Interviewer: We begin with a target, a KTSC domain-containing protein from Actinomycetes, possibly just one domain of it: MRRRAVESSSVRSVGWSDGTLELEYVNGYVYQYLDVPQPTFAALMAASSIGAYVNEHIKPYYDFRES

The starting binder is a nanobody of 118 residues: QVQLVESGGGLVQAGGSLRLSCAASGSVSSIIAVGWYRQAPGKERELVAAIRLSSGRPYYADSVKGRFTISRDNAKNTVYLQMNSLKPEDTAVYYCAAPTRLTAELYWGQGTQVTVSS

Backbone model:
Amino acid sequence: MRRRAVESSSVRSVGWSDGTLELEYVNGYVYQYLDVPQPTFAALMAASSIGAYVNEHIKPYYDFRES
Amino acid sequence: QVQLVESGGGLVQAGGSLRLSCAASGSVSSIIAVGWYRQAPGKERELVAAIRLSSGRPYYADSVKGRFTISRDNAKNTVYLQMNSLKPEDTAVYYCAAPTRLTAELYWGQGTQVTVSS
């Protein structure tokens, strides 16, 4: 999956494809969050704090796997 | 459109229990998870617990872990929050909310008041 670099203290890059949101964390781990709508990905990319958005709007609601 | 209706709030003494319900109606197939939020006077709204409807996987904020239990009844399109060992600091308006497959916005209920007296 292609990812874009982002400005965040915790997240290095973000990608989205076919409902899968892929996050690369600054510690090197890569997680895939499942069944994430495209508008939610757009809102994440537009958020003032990407890390805060992930903690508040992604982690509680979407199943995930380590990639 | 999805409508969410909370019930089960009320006044309870510290150490007591309450069970909140969040009933979903309308286009319920569009919701993927339900979260419970609370807002105490003078504070920002905070996520307390959430459950993914397909798997039943729960999430809990640290402040309620071990005391609150979230569950679902998909046949009734209802999510429950069992609140045990209640403390005065649990006093708040409790809202259920749901993300969907279609938008970034949450559908919100109108809220139910929970008051825990000392």
């Amino acid at each position: 999956m292609r990812r874009r670099a982002v400005e965040s203290s915790s997240v290095r890059s973000v990608g989205w494809s076919d409902g899968t949101l892929e996050l690369e964390y600054v510690n090197g781990y890569v997680y895939q969050y499942l069944d994430v709508p495209q508008p939610t990905f757009a809102a994440l990319m537009a958020a003032s704090s990407i890390g805060a958005y992930v903690n508040e709007h992604i982690k509680p609601y979407y199943d995930f796997r380590e990639s | 459109q999805v409508q969410l209706v909370e019930s089960g709030g009320g006044l309870v003494q510290a150490g007591g229990s309450l069970r909140l319900s969040c009933a979903a109606s309308g286009s319920v197939s569009s919701i993927i998870a339900v979260g419970w939020y609370r807002q105490a006077p003078g504070k920002e709204r905070e996520l307390v617990a959430a459950i993914r409807l397909s798997s039943g996987r729960p999430y809990y904020a640290d402040s309620v872990k071990g005391r609150f239990t979230i569950s679902r009844d998909n046949a009734k399109n209802t999510v429950y929050l069992q609140m045990n060992s209640l403390k005065p600091e649990d006093t708040a308006v409790y809202y259920c909310a749901a993300p969907t497959r279609l938008t970034a916005e949450l559908y919100w209920g109108q809220g139910t008041q929970v008051t825990v007296s000392s």

How does it sit on the target?

Designer: The prediction finds no reliable placement for it. All structures and binding effects here are computed, and none comes from an experiment. Residues are numbered sequentially along each chain, without an antibody numbering scheme. Each variant is compared with the baseline, the best design so far.

Interviewer: What happens with R52→P in the binder's CDR2 loop, plus L102→I and A104→I in CDR3?

Designer: That variant underperforms in silico. It trades a positive charge for a rigid proline and puts two branched hydrocarbon side chains in CDR3. Its placement is as uncertain as the start's, so contacts cannot explain the loss.

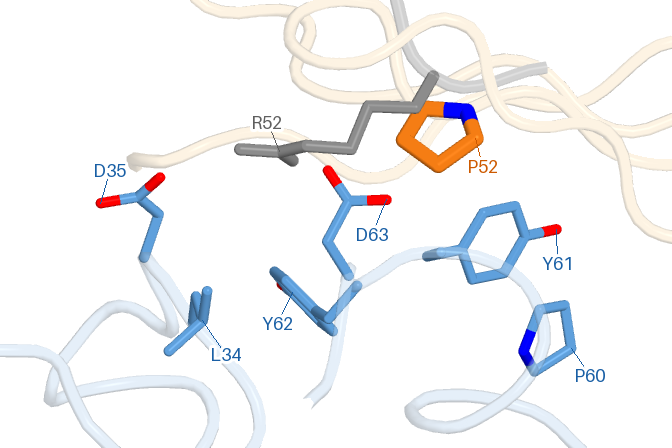
Binder swap R52→P is shown with target D35 and P60 to D63, with the old side chain gray, the new one orange and target residues blue. These views use one predicted model apiece and draw its polar contacts as dashes; the discussion ignores those that don't recur across predictions.

Interviewer: And L102→Q with A104→L?

Designer: Predicted affinity is lower. One CDR3 position turns polar and the other grows larger and greasier, without the nanobody settling on a site.

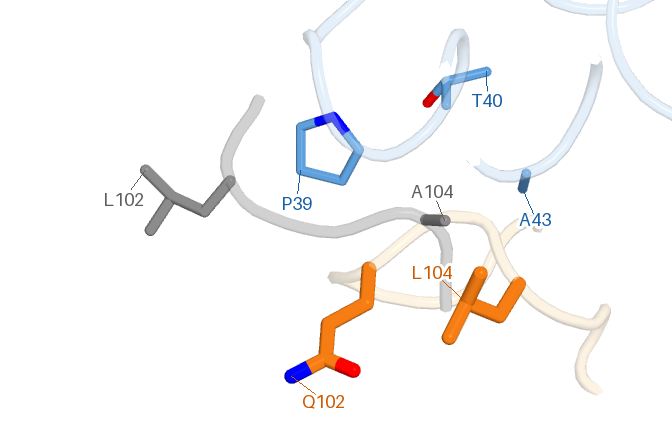
Binder swaps A104→L and L102→Q are shown with target P39, T40 and A43.

Interviewer: Suppose CDR3 takes two lysines, R101→K and L102→K.

Designer: The score is essentially unchanged. The first swap keeps a positive charge and the second adds one, but the binding position remains unresolved. We keep the starting design.

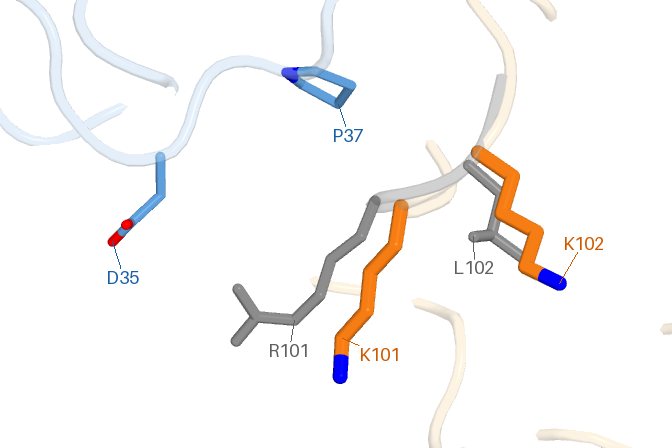
Binder swaps L102→K and R101→K are shown with target D35 and P37.

Interviewer: What about G35→F at the end of CDR1, with L102→T?

Designer: It is inferior by the score. An aromatic ring appears where there was no side chain, while CDR3 gets a smaller, polar residue. With no trustworthy pose, I can't say which matters.

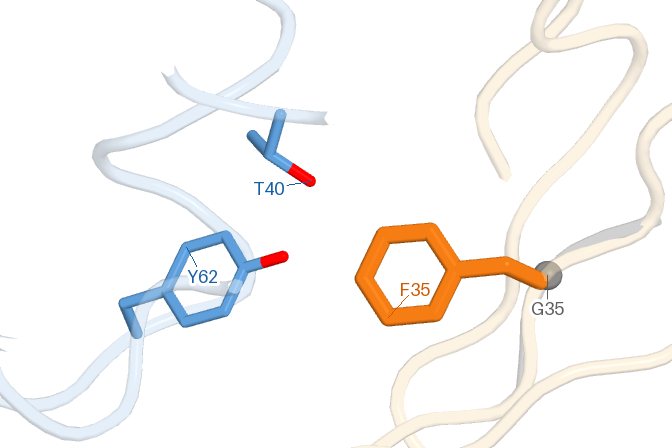
Binder swap G35→F is shown with target T40 and Y62, with the old binder laid onto the new pose.

Interviewer: How does G35→T fare alongside A50→V and Y59→R in CDR2?

Designer: The variant is predicted to bind more weakly. Two small residues become branched, and an aromatic one becomes charged. No dependable interface emerges to account for the result.

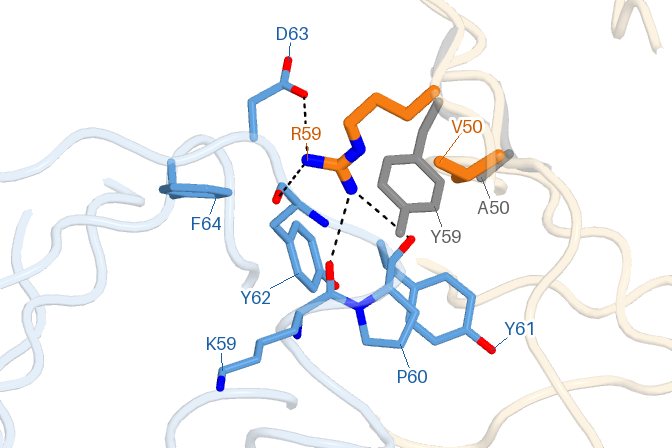
Binder swaps Y59→R and A50→V are shown with target K59 to F64, with the old binder laid onto the new pose.

Interviewer: Take P99→I, R101→S and A104→P, all in CDR3.

Designer: Together they underperform in silico. Moving the proline changes where the loop is constrained, and a positive charge disappears too. How this loop meets the target remains unclear.

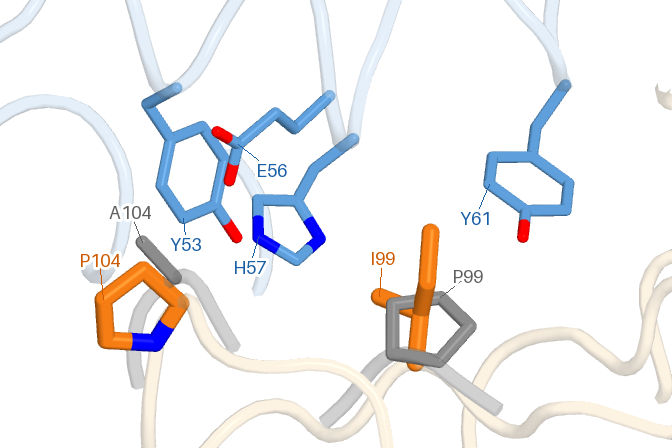
Binder swaps A104→P and P99→I are shown with target Y53, E56, H57 and Y61, with the old binder laid onto the new pose.

Interviewer: What do R52→Y and L102→E do?

Designer: They lower predicted affinity. Removing an arginine and adding a glutamate makes the binder more negative, but the placement is too doubtful to blame any particular repulsion.

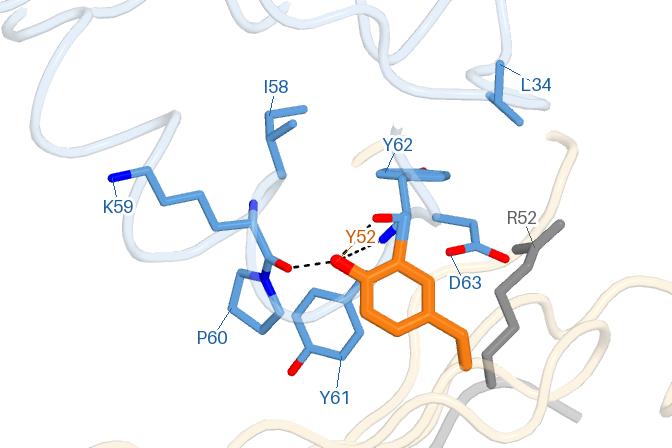
Binder swap R52→Y is shown with target L34 and I58 to D63.

Interviewer: And A33→F in CDR1, paired with A50→G?

Designer: That pair is inferior by the score. One alanine gains a ring and the other loses its methyl group, and the contacts are again too uncertain to interpret.

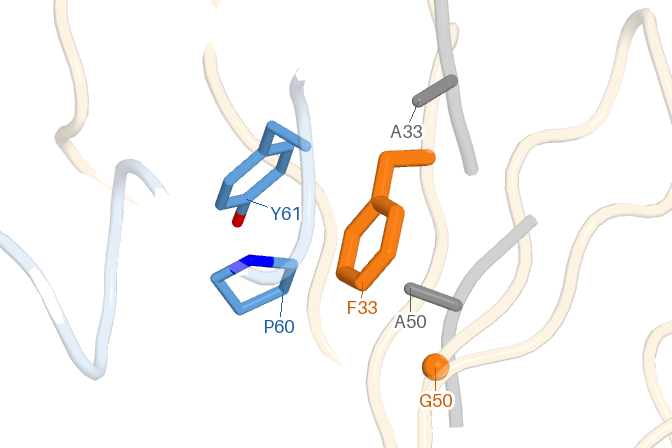
Binder swaps A33→F and A50→G are shown with target P60 and Y61.

Interviewer: What comes of R101→K with T103→S?

Designer: Predicted affinity stays about level. This variant does have a discernible pose, in which binder K101 grazes target P37 and binder S103 brushes target P39 and T40. Both swaps are conservative and the contacts faint, and neither swap is carried forward.

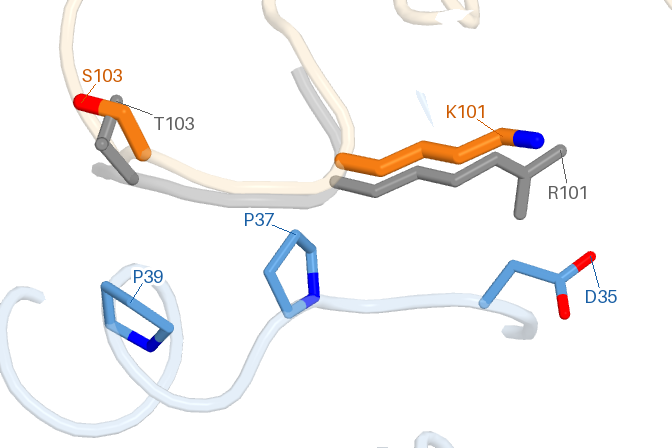
Binder swaps T103→S and R101→K are shown with target D35, P37 and P39.

Interviewer: How about one swap in each loop, G35→A, R57→K and P99→D?

Designer: Binding is predicted to be weaker. The variant adds a methyl group in CDR1, exchanges one base for another in CDR2 and brings an acid into CDR3. Like the start, it has no settled position to offer a reason.

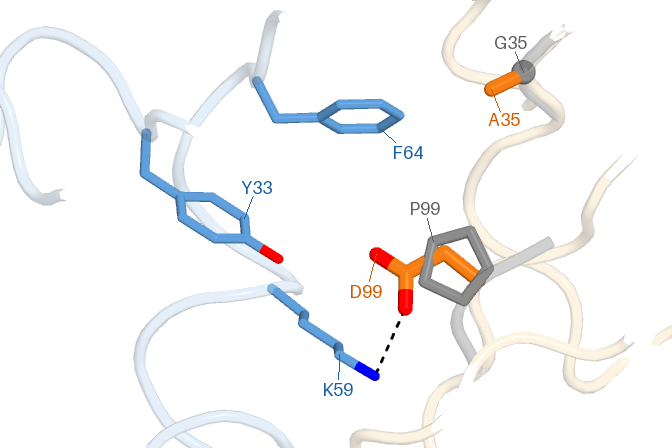
Binder swaps P99→D and G35→A are shown with target Y33, K59 and F64, with the old binder laid onto the new pose.

Interviewer: What about I32→Q in CDR1 with P99→K in CDR3?

Designer: This variant outperforms the start by a wide margin in silico, and a defined interface appears. Binder Q32 hydrogen-bonds to the backbone of target D35, which isoleucine's side chain cannot do. Binder K99 lies against target Y61 and Y62.

Lysine's long hydrocarbon stem can rest on aromatic rings, and losing proline may let the loop adjust. Freedom alone seems an incomplete explanation, since the variants with isoleucine or aspartate at 99 fare poorly, though they carry other swaps too. I can't divide the credit between Q32 and K99. Both enter the new baseline.

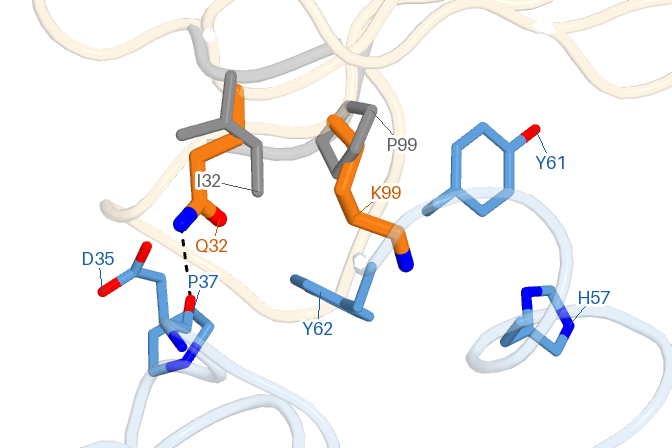
Binder swaps P99→K and I32→Q are shown with target D35, P37, H57, Y61 and Y62.

Interviewer: From that baseline, what do Y59→H, R101→E and L102→S give?

Designer: Much lower predicted affinity, and the pose becomes unreliable. In the baseline, binder Y59 rests on target P60, binder R101 skims target D35 and P37, and binder L102 just reaches target P39. Histidine offers the proline a smaller, more polar ring, and glutamate could put a negative charge near D35. Either might hurt, but neither is tested alone.

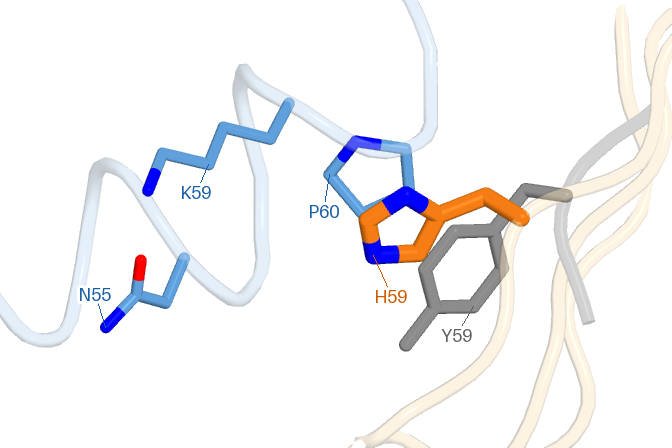
Binder swap Y59→H is shown with target N55, K59 and P60.

Interviewer: And R52→V and S54→T in CDR2, with T103→S?

Designer: The combination is superior by the score, and all three swaps join the baseline. Binder R52 had a salt bridge to target D63 and hydrogen bonds to the backbone of target K59 and P60. Valine gives those up but still nestles against target Y61, Y62 and D63. Meanwhile, binder R57 gains hydrogen bonds to the backbone of target K59 and Y62, along with contact with target F64.

My inference is that a compact residue at 52 leaves room for the other arginine. The two remaining swaps keep their light contacts, binder 54 with target D63 and binder 103 with target P39 and T40. No swap is isolated, but evidently a design can lose a salt bridge and still gain overall in the prediction.

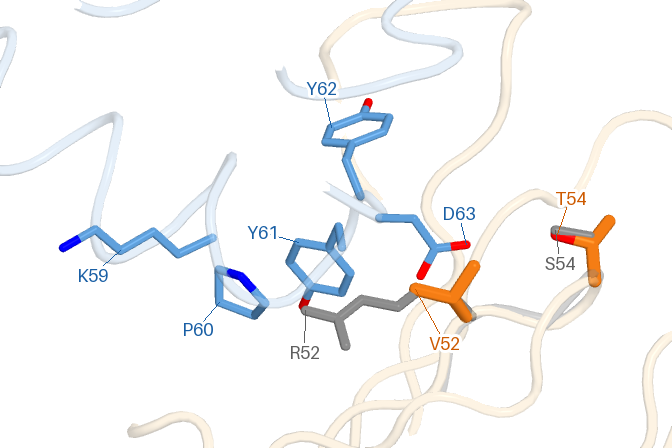
Binder swaps R52→V and S54→T are shown with target K59 to D63.

Interviewer: What if CDR3 is trimmed with S103→A and A104→G?

Designer: It is predicted to bind more weakly. Binder 103 still grazes target P39 and T40, and now P37. Binder 104 keeps a faint contact with target T40 but exchanges P39, A43 and Y53 for P37 and Y62.

The changes reach further. Binder R101 loses its close contact with target P37, and binder Q32 leaves the backbone of target D35 to bond with that of Y61 and lean on Y62. Glycine may loosen the loop, so even residues at the edge could help position their neighbors.

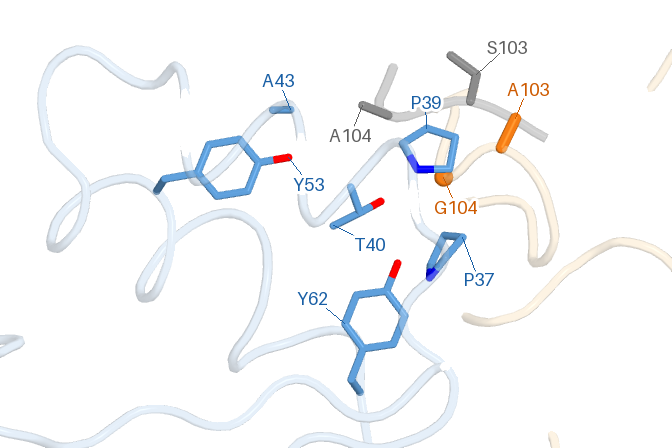
Binder swaps A104→G and S103→A are shown with target P37, P39, T40, A43, Y53 and Y62.

Interviewer: How do V52→P, Y59→F and A104→Q fare?

Designer: They underperform heavily in silico, with no credible placement left. In the baseline, binder V52 sits against target Y61 to D63, binder Y59 covers target P60, and binder A104 lightly meets target P39, T40, A43 and Y53. Proline could distort CDR2, phenylalanine lacks tyrosine's hydroxyl, and glutamine needs more room than alanine. The contacts don't single out a cause.

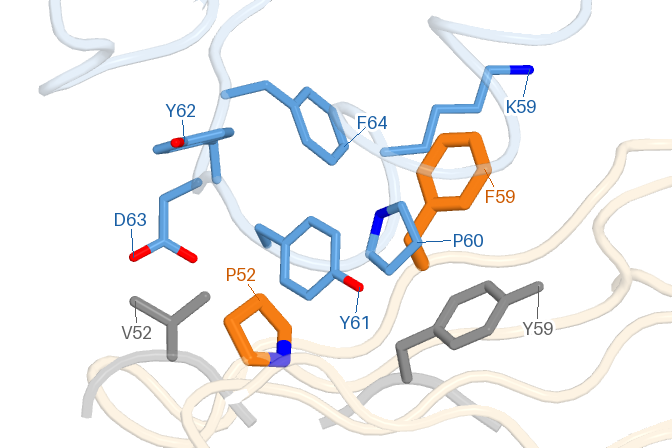
Binder swaps V52→P and Y59→F are shown with target K59 to F64.

Interviewer: What about S55→L in CDR2 with S103→R?

Designer: Predicted affinity drops. Binder S55 hydrogen-bonds to target D63, whereas leucine can only press against it, and a greasy side chain is a poor partner for a carboxylate. Binder T54 picks up a hydrogen bond to D63, apparently without making up the difference. Binder R103 only brushes target P39 and T40, as serine does, while binder R101 loses its hold on target P37. Either swap could contribute.

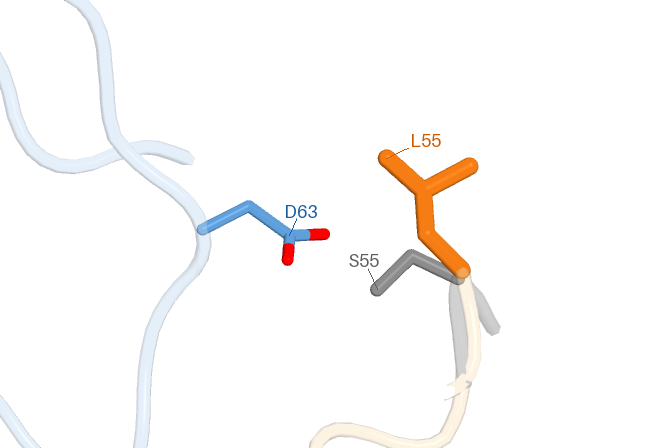
Binder swap S55→L is shown with target D63.

Interviewer: And G35→Y, V52→T and R57→Y?

Designer: That variant is far inferior by the score, and its pose is uncertain. Baseline R57 forms a salt bridge with target D63, bonds to the backbone of target K59 and Y62, and lies against target F64. Tyrosine has neither the charge nor the multiple hydrogen-bond donors for that role. A ring at binder 35 may also crowd target Y61, which the glycine just touches, and threonine makes binder 52 more polar beside target Y61 and Y62. All three are plausible costs.

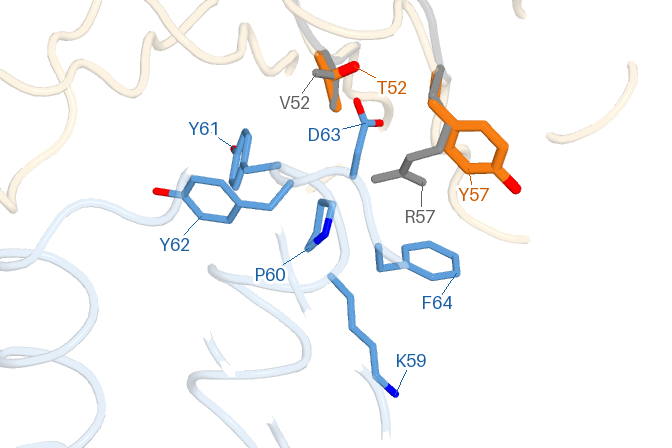
Binder swaps R57→Y and V52→T are shown with target K59 to F64, with the variant laid onto the earlier design's pose.

Interviewer: What happens with A50→I, S55→H and S103→L?

Designer: The variant is predicted to bind far more weakly, and it can no longer be placed reliably. Binder A50 fits against target P60 and Y61, where isoleucine may be too bulky. Histidine may fail to reproduce binder S55's hydrogen bond to target D63, and leucine adds bulk where binder S103 skims target P39 and T40. Crowding is a reasonable guess, though I can't assign it to one swap.

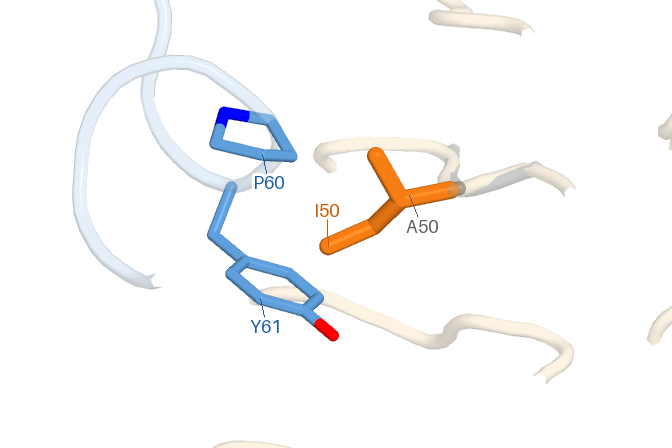
Binder swap A50→I is shown with target P60 and Y61, with the variant laid onto the earlier design's pose.

Interviewer: Which design comes out best overall?

Designer: The baseline carrying I32→Q, R52→V, S54→T, P99→K and T103→S. It far outperforms the start in silico, and its interface is predicted with confidence.

Its sequence is: QVQLVESGGGLVQAGGSLRLSCAASGSVSSIQAVGWYRQAPGKERELVAAIVLTSGRPYYADSVKGRFTISRDNAKNTVYLQMNSLKPEDTAVYYCAAKTRLSAELYWGQGTQVTVSS

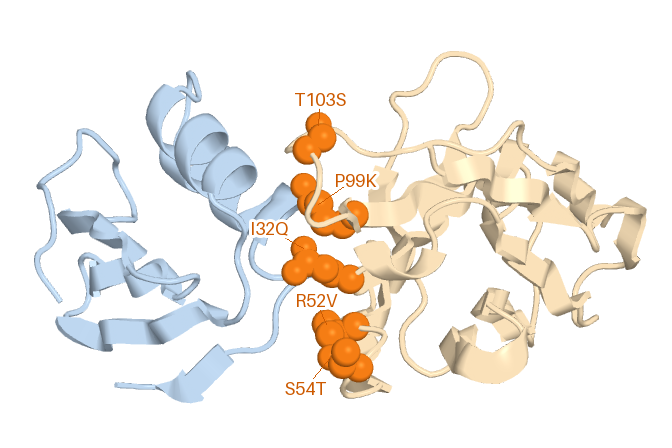
The whole final complex is shown with the target pale blue, the binder pale orange and the side chains that differ from the start as orange spheres.

Interviewer: So what does this target want from a binder?

Designer: The predictions favor a close fit around the target's loop from K59 to D63, extending to F64. Target Y61 is central, contacted by binder A33, A50, V52 and K99 and hydrogen-bonded by framework Y37. Target P60 is covered by binder A50, Y59 and framework L47. That suggests compact nonpolar side chains at binder 33, 50 and 52, a tyrosine at 59 and a long lysine at 99.

Around that patch, the predictions favor well-placed polar groups: arginine at binder 57 for target D63 and the nearby backbone, a small hydroxyl at 55 for D63, and glutamine at 32 for the backbone of target D35. Binder R101 adds contact with target P37.

They disfavor variants with added bulk at binder 35 or 50, proline at 52, leucine or histidine at 55, loss of the arginine at 57, an acid at 101 or glycine at 104. Since every variant combines swaps, these are leads about individual positions, and whether any design really binds remains unknown.